Changing a minibinder against an RNA-binding S4 domain-containing protein

The starting design is a helical binder of 92 residues that sits against a helix and nearby loops of its target, an RNA-binding S4 domain-containing protein. All structures and outcomes here are computed rather than measured, and real binding may differ.

Target sequence: MRIDSWIWSVRLTKTRSLAATACRGGHVRVNGERVKAAHGVRPGDEVRLFHAGRERIVIVKRLVHKRVGAAVAAECFVDNSPPPPPREELLAVATRDRGAGRPTKRDRRDMERLRGR

Starting design: GPVDEFMDLLDKNFPKFFKAMTNPYTSAKEAARVAKAEGEKVPGKVIARMKKLAAAFPKGDPEREFYDALIKAMEEGSEEAGAKIMRMFYEQ

Folding the sequences together gives this model.
Amino acid sequence: MRIDSWIWSVRLTKTRSLAATACRGGHVRVNGERVKAAHGVRPGDEVRLFHAGRERIVIVKRLVHKRVGAAVAAECFVDNSPPPPPREELLAVATRDRGAGRPTKRDRRDMERLRGR
Amino acid sequence: GPVDEFMDLLDKNFPKFFKAMTNPYTSAKEAARVAKAEGEKVPGKVIARMKKLAAAFPKGDPEREFYDALIKAMEEGSEEAGAKIMRMFYEQ
């Protein structure tokens, strides 16, 4: 099953296009390796996804071929993800984009740290 | 499929915008500026194809909303269109 389809089906992204974008941007790793959107994913694979300002680290338990509800999605993987960033931080980034200039050097360093490097 | 083809067209024809879009700290102003500059260099046939691919999704579908925002940013380069794309990237 395609990794971008699986990420979307288990609700790790809102749309399949966002999952595909994450793959093409180098923000998805399967078993430690960057993968293309069409990469075949299997049960037991470790999927790392950086999306929406947080890292998701999940072990695939079950493949589903359609987007499922949240309860079913939670059964499809083991969630080893670090905690999400504080909501105030995410809101500050969104507000900054409405009227803020370019990211500072400090902001870029923080972004690189969030990518799990 | 239509998602793959749309992303291929975006990556091939708008590489700087695609790179900017995947950086979560890109400002709306920067995203809009890059989109406008690259959009002016791309044949209208490419934009028309992107619109046809977006039409595979009904209005109100989150996929359609995402594609419509991308196409608008490419055509207009407005700060509003850029801000919408960047918010879509950060949605929880």

The binder's first, second, fifth and sixth helices gather around the target helix running from Arg16 to Gly25. Binder aspartates form salt bridges with target Arg2, Arg16 and Arg24, while binder Glu63 and Tyr67 hydrogen-bond to target Ser17. Each trial changes only the binder, starting from the best design so far, and is compared with that design.

Q: Valine 3, in the first helix, rests against target Arg16. What follows from changing valine 3 to asparagine?

A: Predicted binding is weaker, and the change is dropped. The binder cannot be placed reliably. A polar amide probably suits the arginine's hydrocarbon stem less well than valine does.

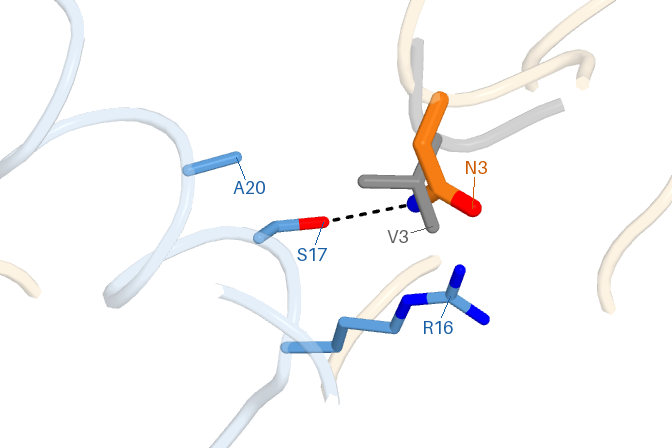
Valine 3 (gray) to asparagine (orange), with target Arg16, Ser17 and Ala20 (blue). Throughout, dashed lines are the polar contacts of just the one model drawn; some don't hold up in repeat predictions, and the text doesn't count them.

Q: In the same helix, methionine 7 touches target Ser17 and Arg24. What about methionine 7 to asparagine?

A: Predicted affinity decreases, so methionine stays. No dependable arrangement emerges, perhaps because this spot needs a larger, nonpolar side chain.

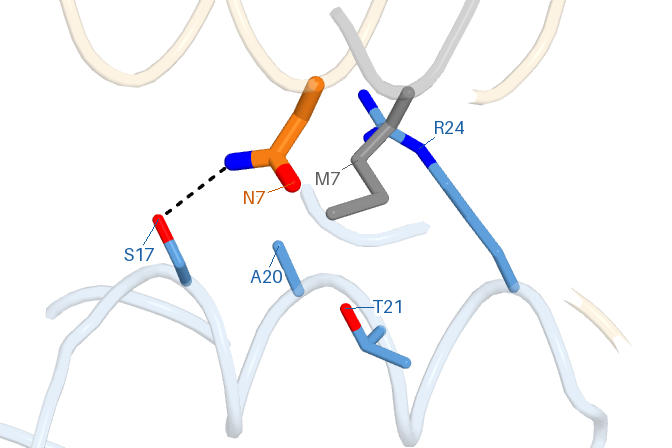
Methionine 7 to asparagine, with target Ser17, Ala20, Thr21 and Arg24.

Q: Tyrosine 25, in a binder loop, contacts target Pro103 and Met111. What if tyrosine 25 to asparagine accompanies methionine 7 to asparagine?

A: Predicted binding is much weaker, and neither is kept. Placement is again uncertain, so contacts cannot explain the larger loss.

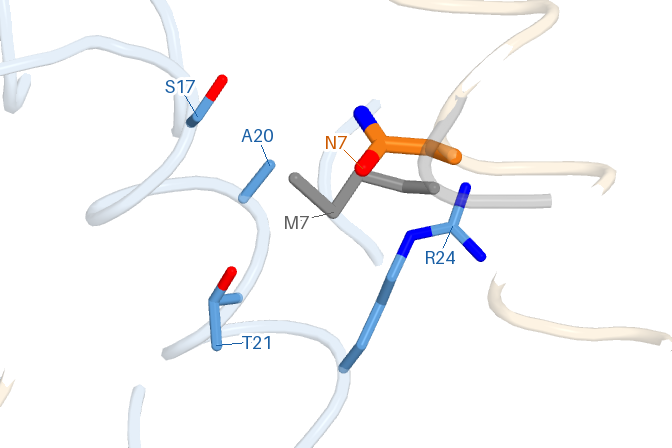
Methionine 7 to asparagine, overlaid on the earlier pose, with target Ser17, Ala20, Thr21 and Arg24.

Q: The binder's last residue lies against target Ala52. What does glutamine 92 to tyrosine do?

A: Predicted affinity is about the same, and glutamine stays. Tyrosine reaches target Lys14 and makes a backbone hydrogen bond with His51, but the binder moves and its Met7 leaves target Ser17. Gains and losses may cancel.

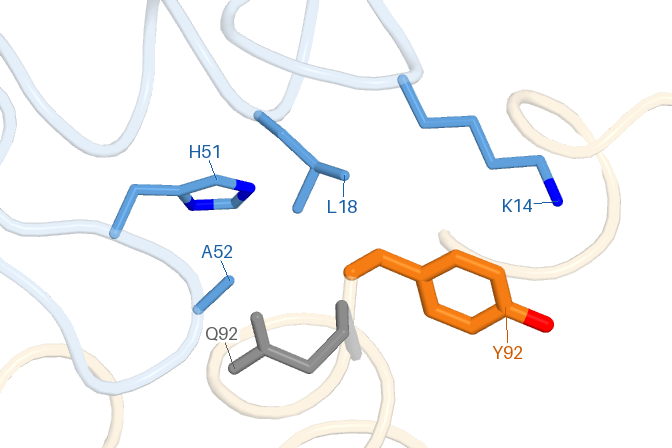
Glutamine 92 to tyrosine, the old binder overlaid on the new pose, with target Lys14, Leu18, His51 and Ala52.

Q: What about tyrosine 25 to phenylalanine, removing the hydroxyl from the ring beside target Pro103 and Met111?

A: Predicted binding hardly changes, and the change is not adopted. Phenylalanine makes no lasting target contact, suggesting that tyrosine's contacts contribute little.

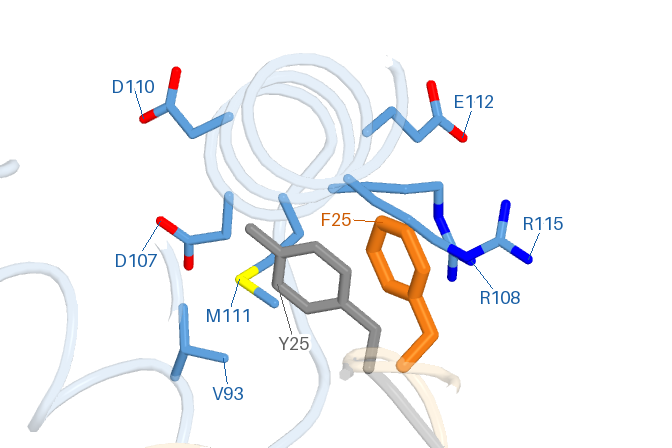
Tyrosine 25 to phenylalanine, with target residues including Val93, Asp107 and Met111.

Q: Binder Phe18, in the second helix, touches target Thr21 and Arg24; binder Phe89, in the sixth, touches target Leu18 and Thr21. How do phenylalanine 18 to isoleucine and phenylalanine 89 to isoleucine fare together?

A: Predicted binding is stronger, and both carry forward. The binder resettles, with Ile18 against target Arg24 and Ile89 grazing target Leu18, His51 and Ala52. Smaller side chains may fit better around the target helix, though neither change can be credited alone.

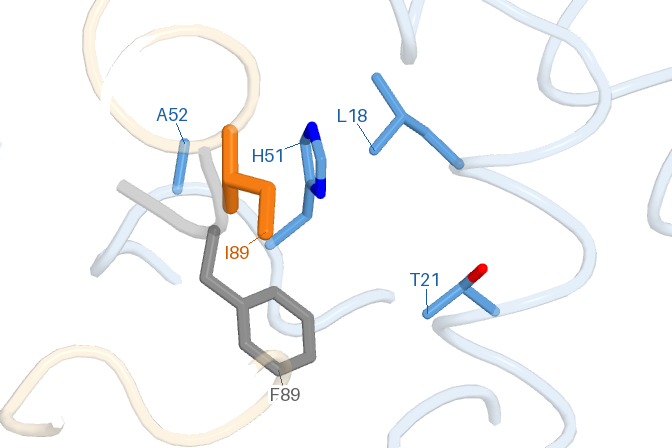
Phenylalanine 89 to isoleucine, with target Leu18, Thr21, His51 and Ala52.

Q: Binder Ile18 now leans on target Arg24. What comes of isoleucine 18 to tyrosine?

A: Predicted affinity decreases, so isoleucine remains. Tyrosine touches target Thr21 and Arg24, and binder Tyr90 gains a backbone hydrogen bond with target Gly53, but binder Met7 loses target Arg24. The ring's bulk may displace useful packing.

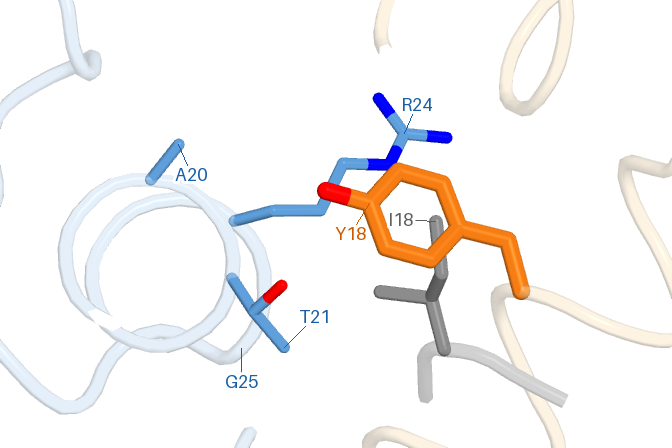
Isoleucine 18 to tyrosine, with target Ala20, Thr21, Arg24 and Gly25.

Q: Binder Met21, in the second helix, brushes target Thr21. Binder Glu63, in the fifth, touches target Thr15 and hydrogen-bonds to target Ser17 and the backbone of Arg16 and Ser17. What about methionine 21 to alanine with glutamate 63 to methionine?

A: Predicted affinity decreases sharply, and both are discarded. The binder has no reliable placement. Glutamate probably caps the exposed backbone amides at the start of the target helix, which methionine cannot do, although the alanine may also matter.

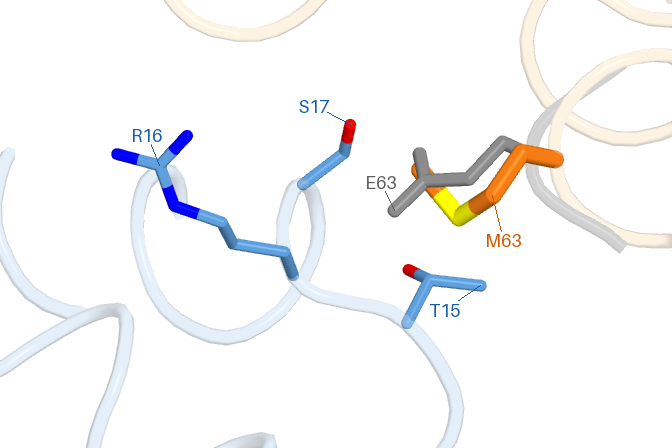
Glutamate 63 to methionine, overlaid on the earlier pose, with target Thr15, Arg16 and Ser17.

Q: Binder Ala28, in the third helix, has no regular target partner. What does alanine 28 to glutamate do?

A: Predicted binding is essentially unchanged, and alanine stays. Glutamate finds no partner either. As the binder moves, its Glu63 gains packing against target Ser17 while its Ile18 loses target Arg24, possibly an even trade.

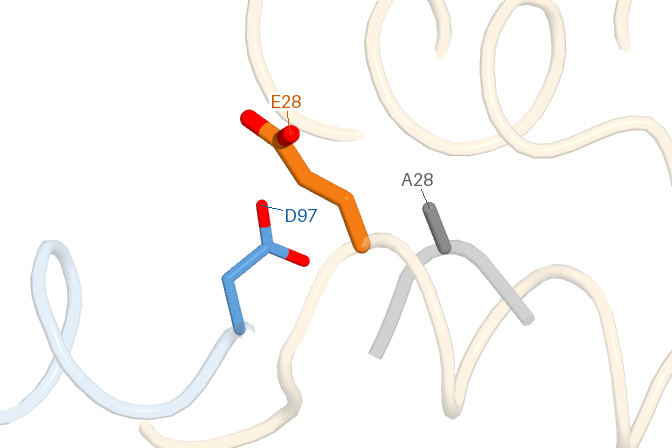
Alanine 28 to glutamate, with target Asp97.

Q: Binder Tyr25 now contacts target Pro103. How does tyrosine 25 to asparagine fare alone?

A: Predicted affinity increases, giving a new best design so far. Asparagine has no consistent target contact, but the repositioned binder gains backbone hydrogen bonds from Ile89 to target His51 and from Tyr90 to target Gly53. Removing the ring may let the sixth helix settle. The same change deepens the loss alongside binder Asn7 in the starting design, so its effect appears to depend on context.

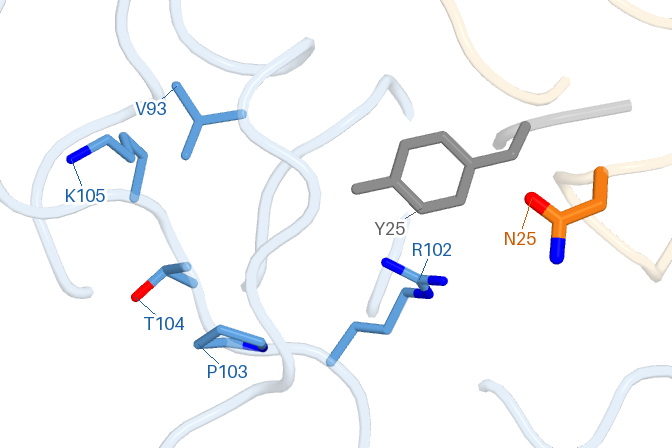
Tyrosine 25 to asparagine, with target residues including Val93, Arg102 and Pro103.

Q: Binder Lys29 and Leu53, in the third and fourth helices, lack persistent target contacts. What about lysine 29 to glutamate with leucine 53 to phenylalanine?

A: The pair gives weaker predicted binding and is dropped. Neither new residue engages the target, yet binder Tyr67 loses its hydrogen bond to target Ser17, which binder Val3 now touches. The effect is presumably indirect, through the binder's altered seating.

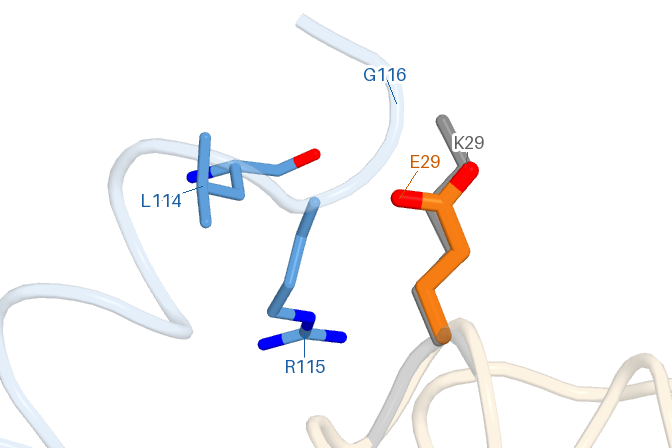
Lysine 29 to glutamate, the old binder overlaid on the new pose, with target Leu114, Arg115 and Gly116.

Q: Binder Phe66, in the fifth helix, covers target Ser17 and Leu18. Binder Tyr90, in the sixth, touches target His27 and Phe50 and bonds to Gly53. What follows from phenylalanine 66 to tyrosine with tyrosine 90 to phenylalanine?

A: Predicted binding is stronger, and both are kept. Tyr66 retains the packing and adds a hydrogen bond to target Thr21, while Phe90 holds target Phe50 and Gly53. The new bond is a plausible cause, but the changes are not separated.

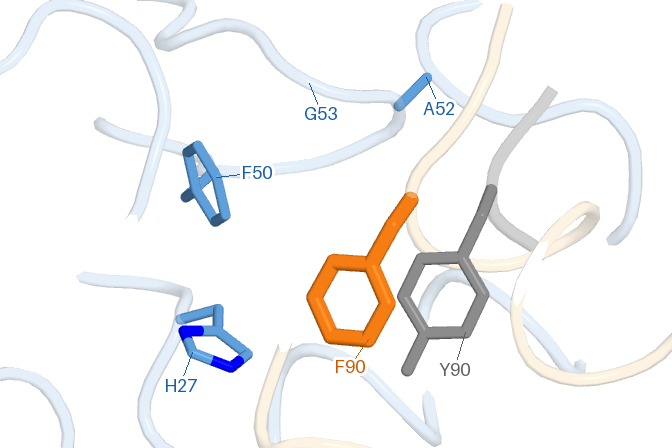
Tyrosine 90 to phenylalanine, with target His27, Phe50, Ala52 and Gly53.

Q: Binder Thr22, in the second helix, touches target Gly25 and makes a backbone hydrogen bond with His27, while binder Glu63 bonds to target Arg16 and Ser17. What about threonine 22 to tryptophan with glutamate 63 to tyrosine?

A: Predicted binding is far weaker, so neither survives. No trustworthy complex results. Losing the glutamate's hydrogen bonds is again a likely cause, though tryptophan may also crowd the interface.

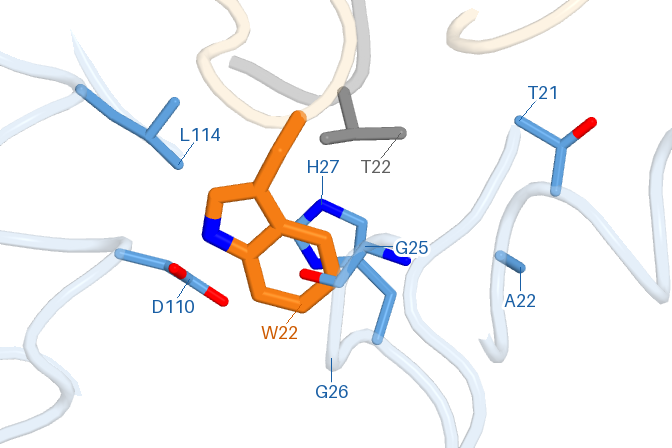
Threonine 22 to tryptophan, overlaid on the earlier pose, with target residues including Thr21, Gly25 and His27.

Q: Binder Tyr66 hydrogen-bonds to target Thr21. Binder Ile89 touches that threonine and makes backbone hydrogen bonds with target His51 and Ala52. What do tyrosine 66 to phenylalanine and isoleucine 89 to phenylalanine do?

A: Predicted affinity decreases greatly, and both are rejected. Phe66 still covers target Ser17 and Leu18, and Phe89 meets target Leu18, Thr21 and Ala22, but the bonds to Thr21 and His51 disappear. Extra packing apparently cannot replace them.

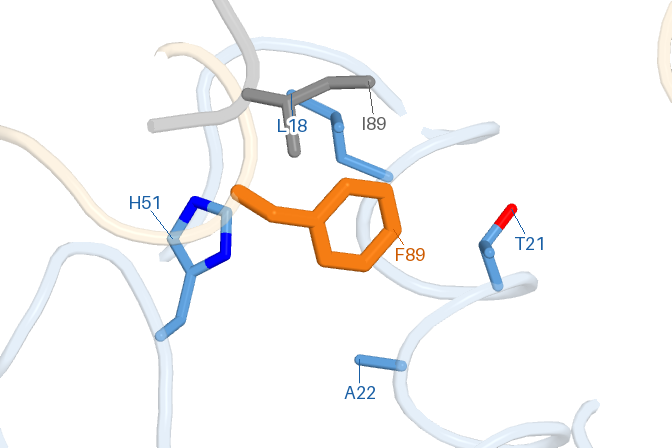
Isoleucine 89 to phenylalanine, with target Leu18, Thr21, Ala22 and His51.

Q: Binder Pro24, in a loop, makes no sustained target contact. How does proline 24 to valine fare?

A: With much weaker predicted binding, it is set aside. Valine reaches target Phe50, but binder Phe90 loses that contact, and the backbone bonds to target Ala52 and Gly53 break. Valine may compete with the sixth helix, or the loop may need proline's rigidity.

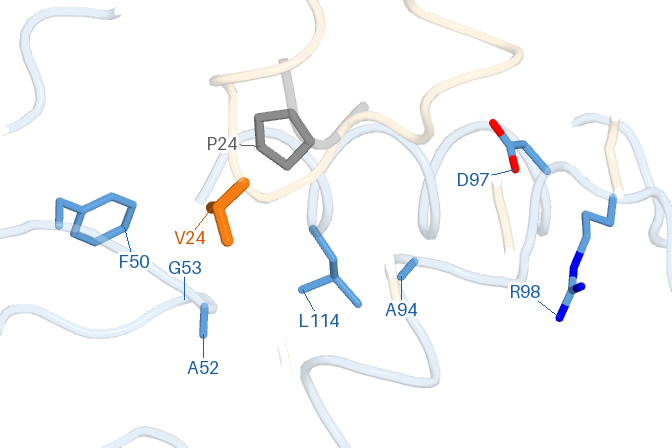
Proline 24 to valine, with target residues including Phe50, Ala52 and Gly53.

Q: Binder Pro62, in the fifth helix, sits against target Lys14. What about proline 62 to methionine?

A: Predicted affinity decreases, and proline stays. Methionine keeps the contact, but the binder moves, and its Ile18 and Thr22 lose target Arg24, Gly25 and His27. New contacts from the first and sixth helices seem not to compensate.

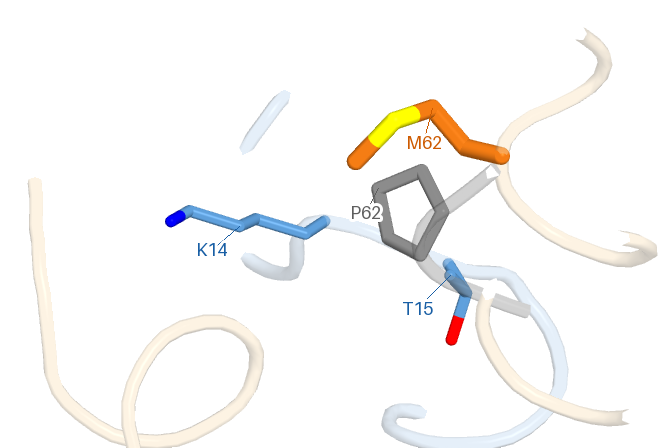
Proline 62 to methionine, with target Lys14 and Thr15.

Q: Binder Ile18 contacts target Arg24, and binder Gln92 skims target Ala52, Pro84 and Arg87. What comes of isoleucine 18 to phenylalanine with glutamine 92 to isoleucine?

A: Predicted binding is weaker, and neither is retained. Phe18 touches target Thr21, Arg24 and Gly25, while Ile92 has no stable partner. Binder Met7 and Asp11 lose packing against target Ser17 and Arg24, respectively. As with tyrosine, a ring at position 18 may disturb the first helix.

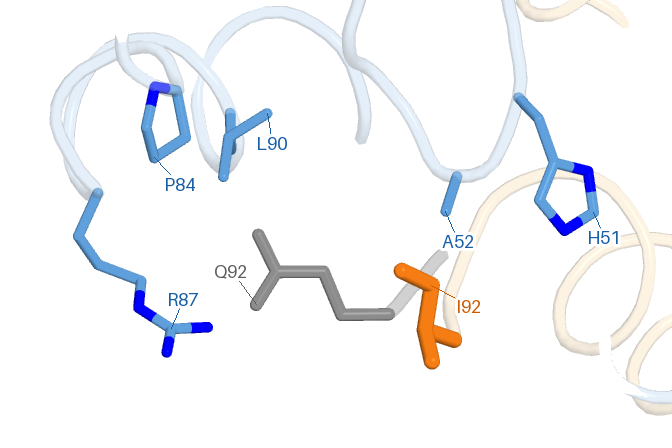
Glutamine 92 to isoleucine, with target residues including Ala52, Pro84 and Arg87.

Q: Binder Met7 now lies across target Ser17, Ala20, Thr21 and Arg24. What does methionine 7 to phenylalanine do?

A: Predicted affinity increases, and the change is kept. The ring contacts target Ser17, Ala20 and Arg24, although binder Asp8 loses its salt bridge to that arginine. Contacts alone do not explain the gain; a rigid nonpolar face may fit this surface better.

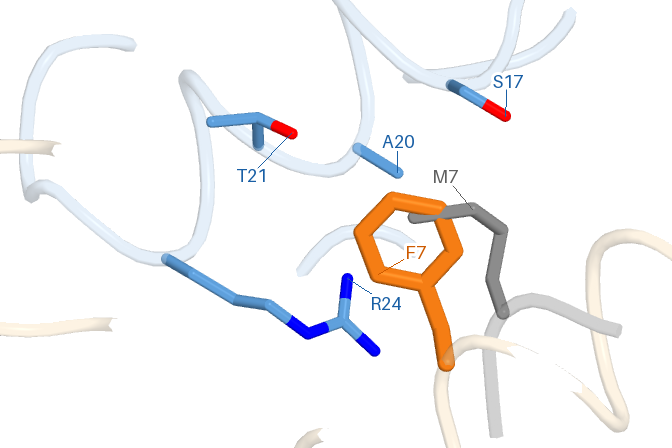
Methionine 7 to phenylalanine, with target Ser17, Ala20, Thr21 and Arg24.

This design is the best overall, with far stronger predicted binding than the start. It carries Phe7, Ile18, Asn25, Tyr66, Ile89 and Phe90.

Final design: GPVDEFFDLLDKNFPKFIKAMTNPNTSAKEAARVAKAEGEKVPGKVIARMKKLAAAFPKGDPEREYYDALIKAMEEGSEEAGAKIMRMIFEQ

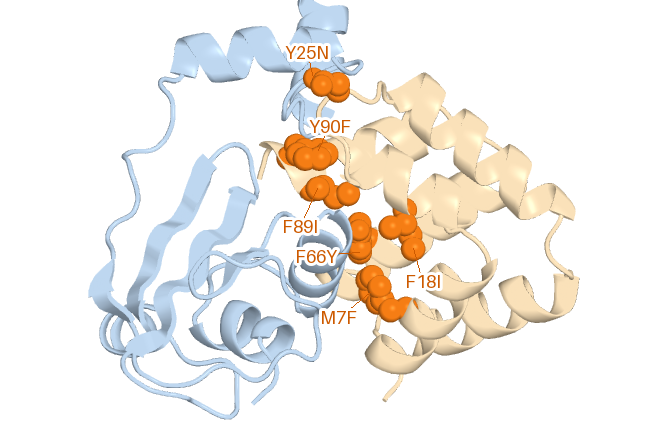
The final complex, with the target pale blue, the binder pale orange and side chains that differ from the start as orange spheres.

The predictions favor a binder that combines hydrogen bonds with fitted nonpolar packing around the target helix. Binder Glu63 and Tyr67 bond around target Ser17, and binder Tyr66 offers a hydroxyl to target Thr21. Nonpolar Val3 and Phe7 line the binder's first helix, while its acidic Asp4 and Asp11 pair with target arginines. Medium-sized, branched side chains appear to suit binder positions 18 and 89. Binder Thr22 meets target Gly25 and His27, and binder Ile89 and Phe90 hold target Phe50 through Gly53 with backbone bonds and aromatic packing.

The predictions disfavor asparagine at binder positions 3 and 7, rings at 18, and the tested replacements of Pro24 and Pro62. Paired changes also argue against removing Glu63 or restoring phenylalanine at both 66 and 89. Added contacts tend to bring no predicted benefit when they pull the binder away from those it already has.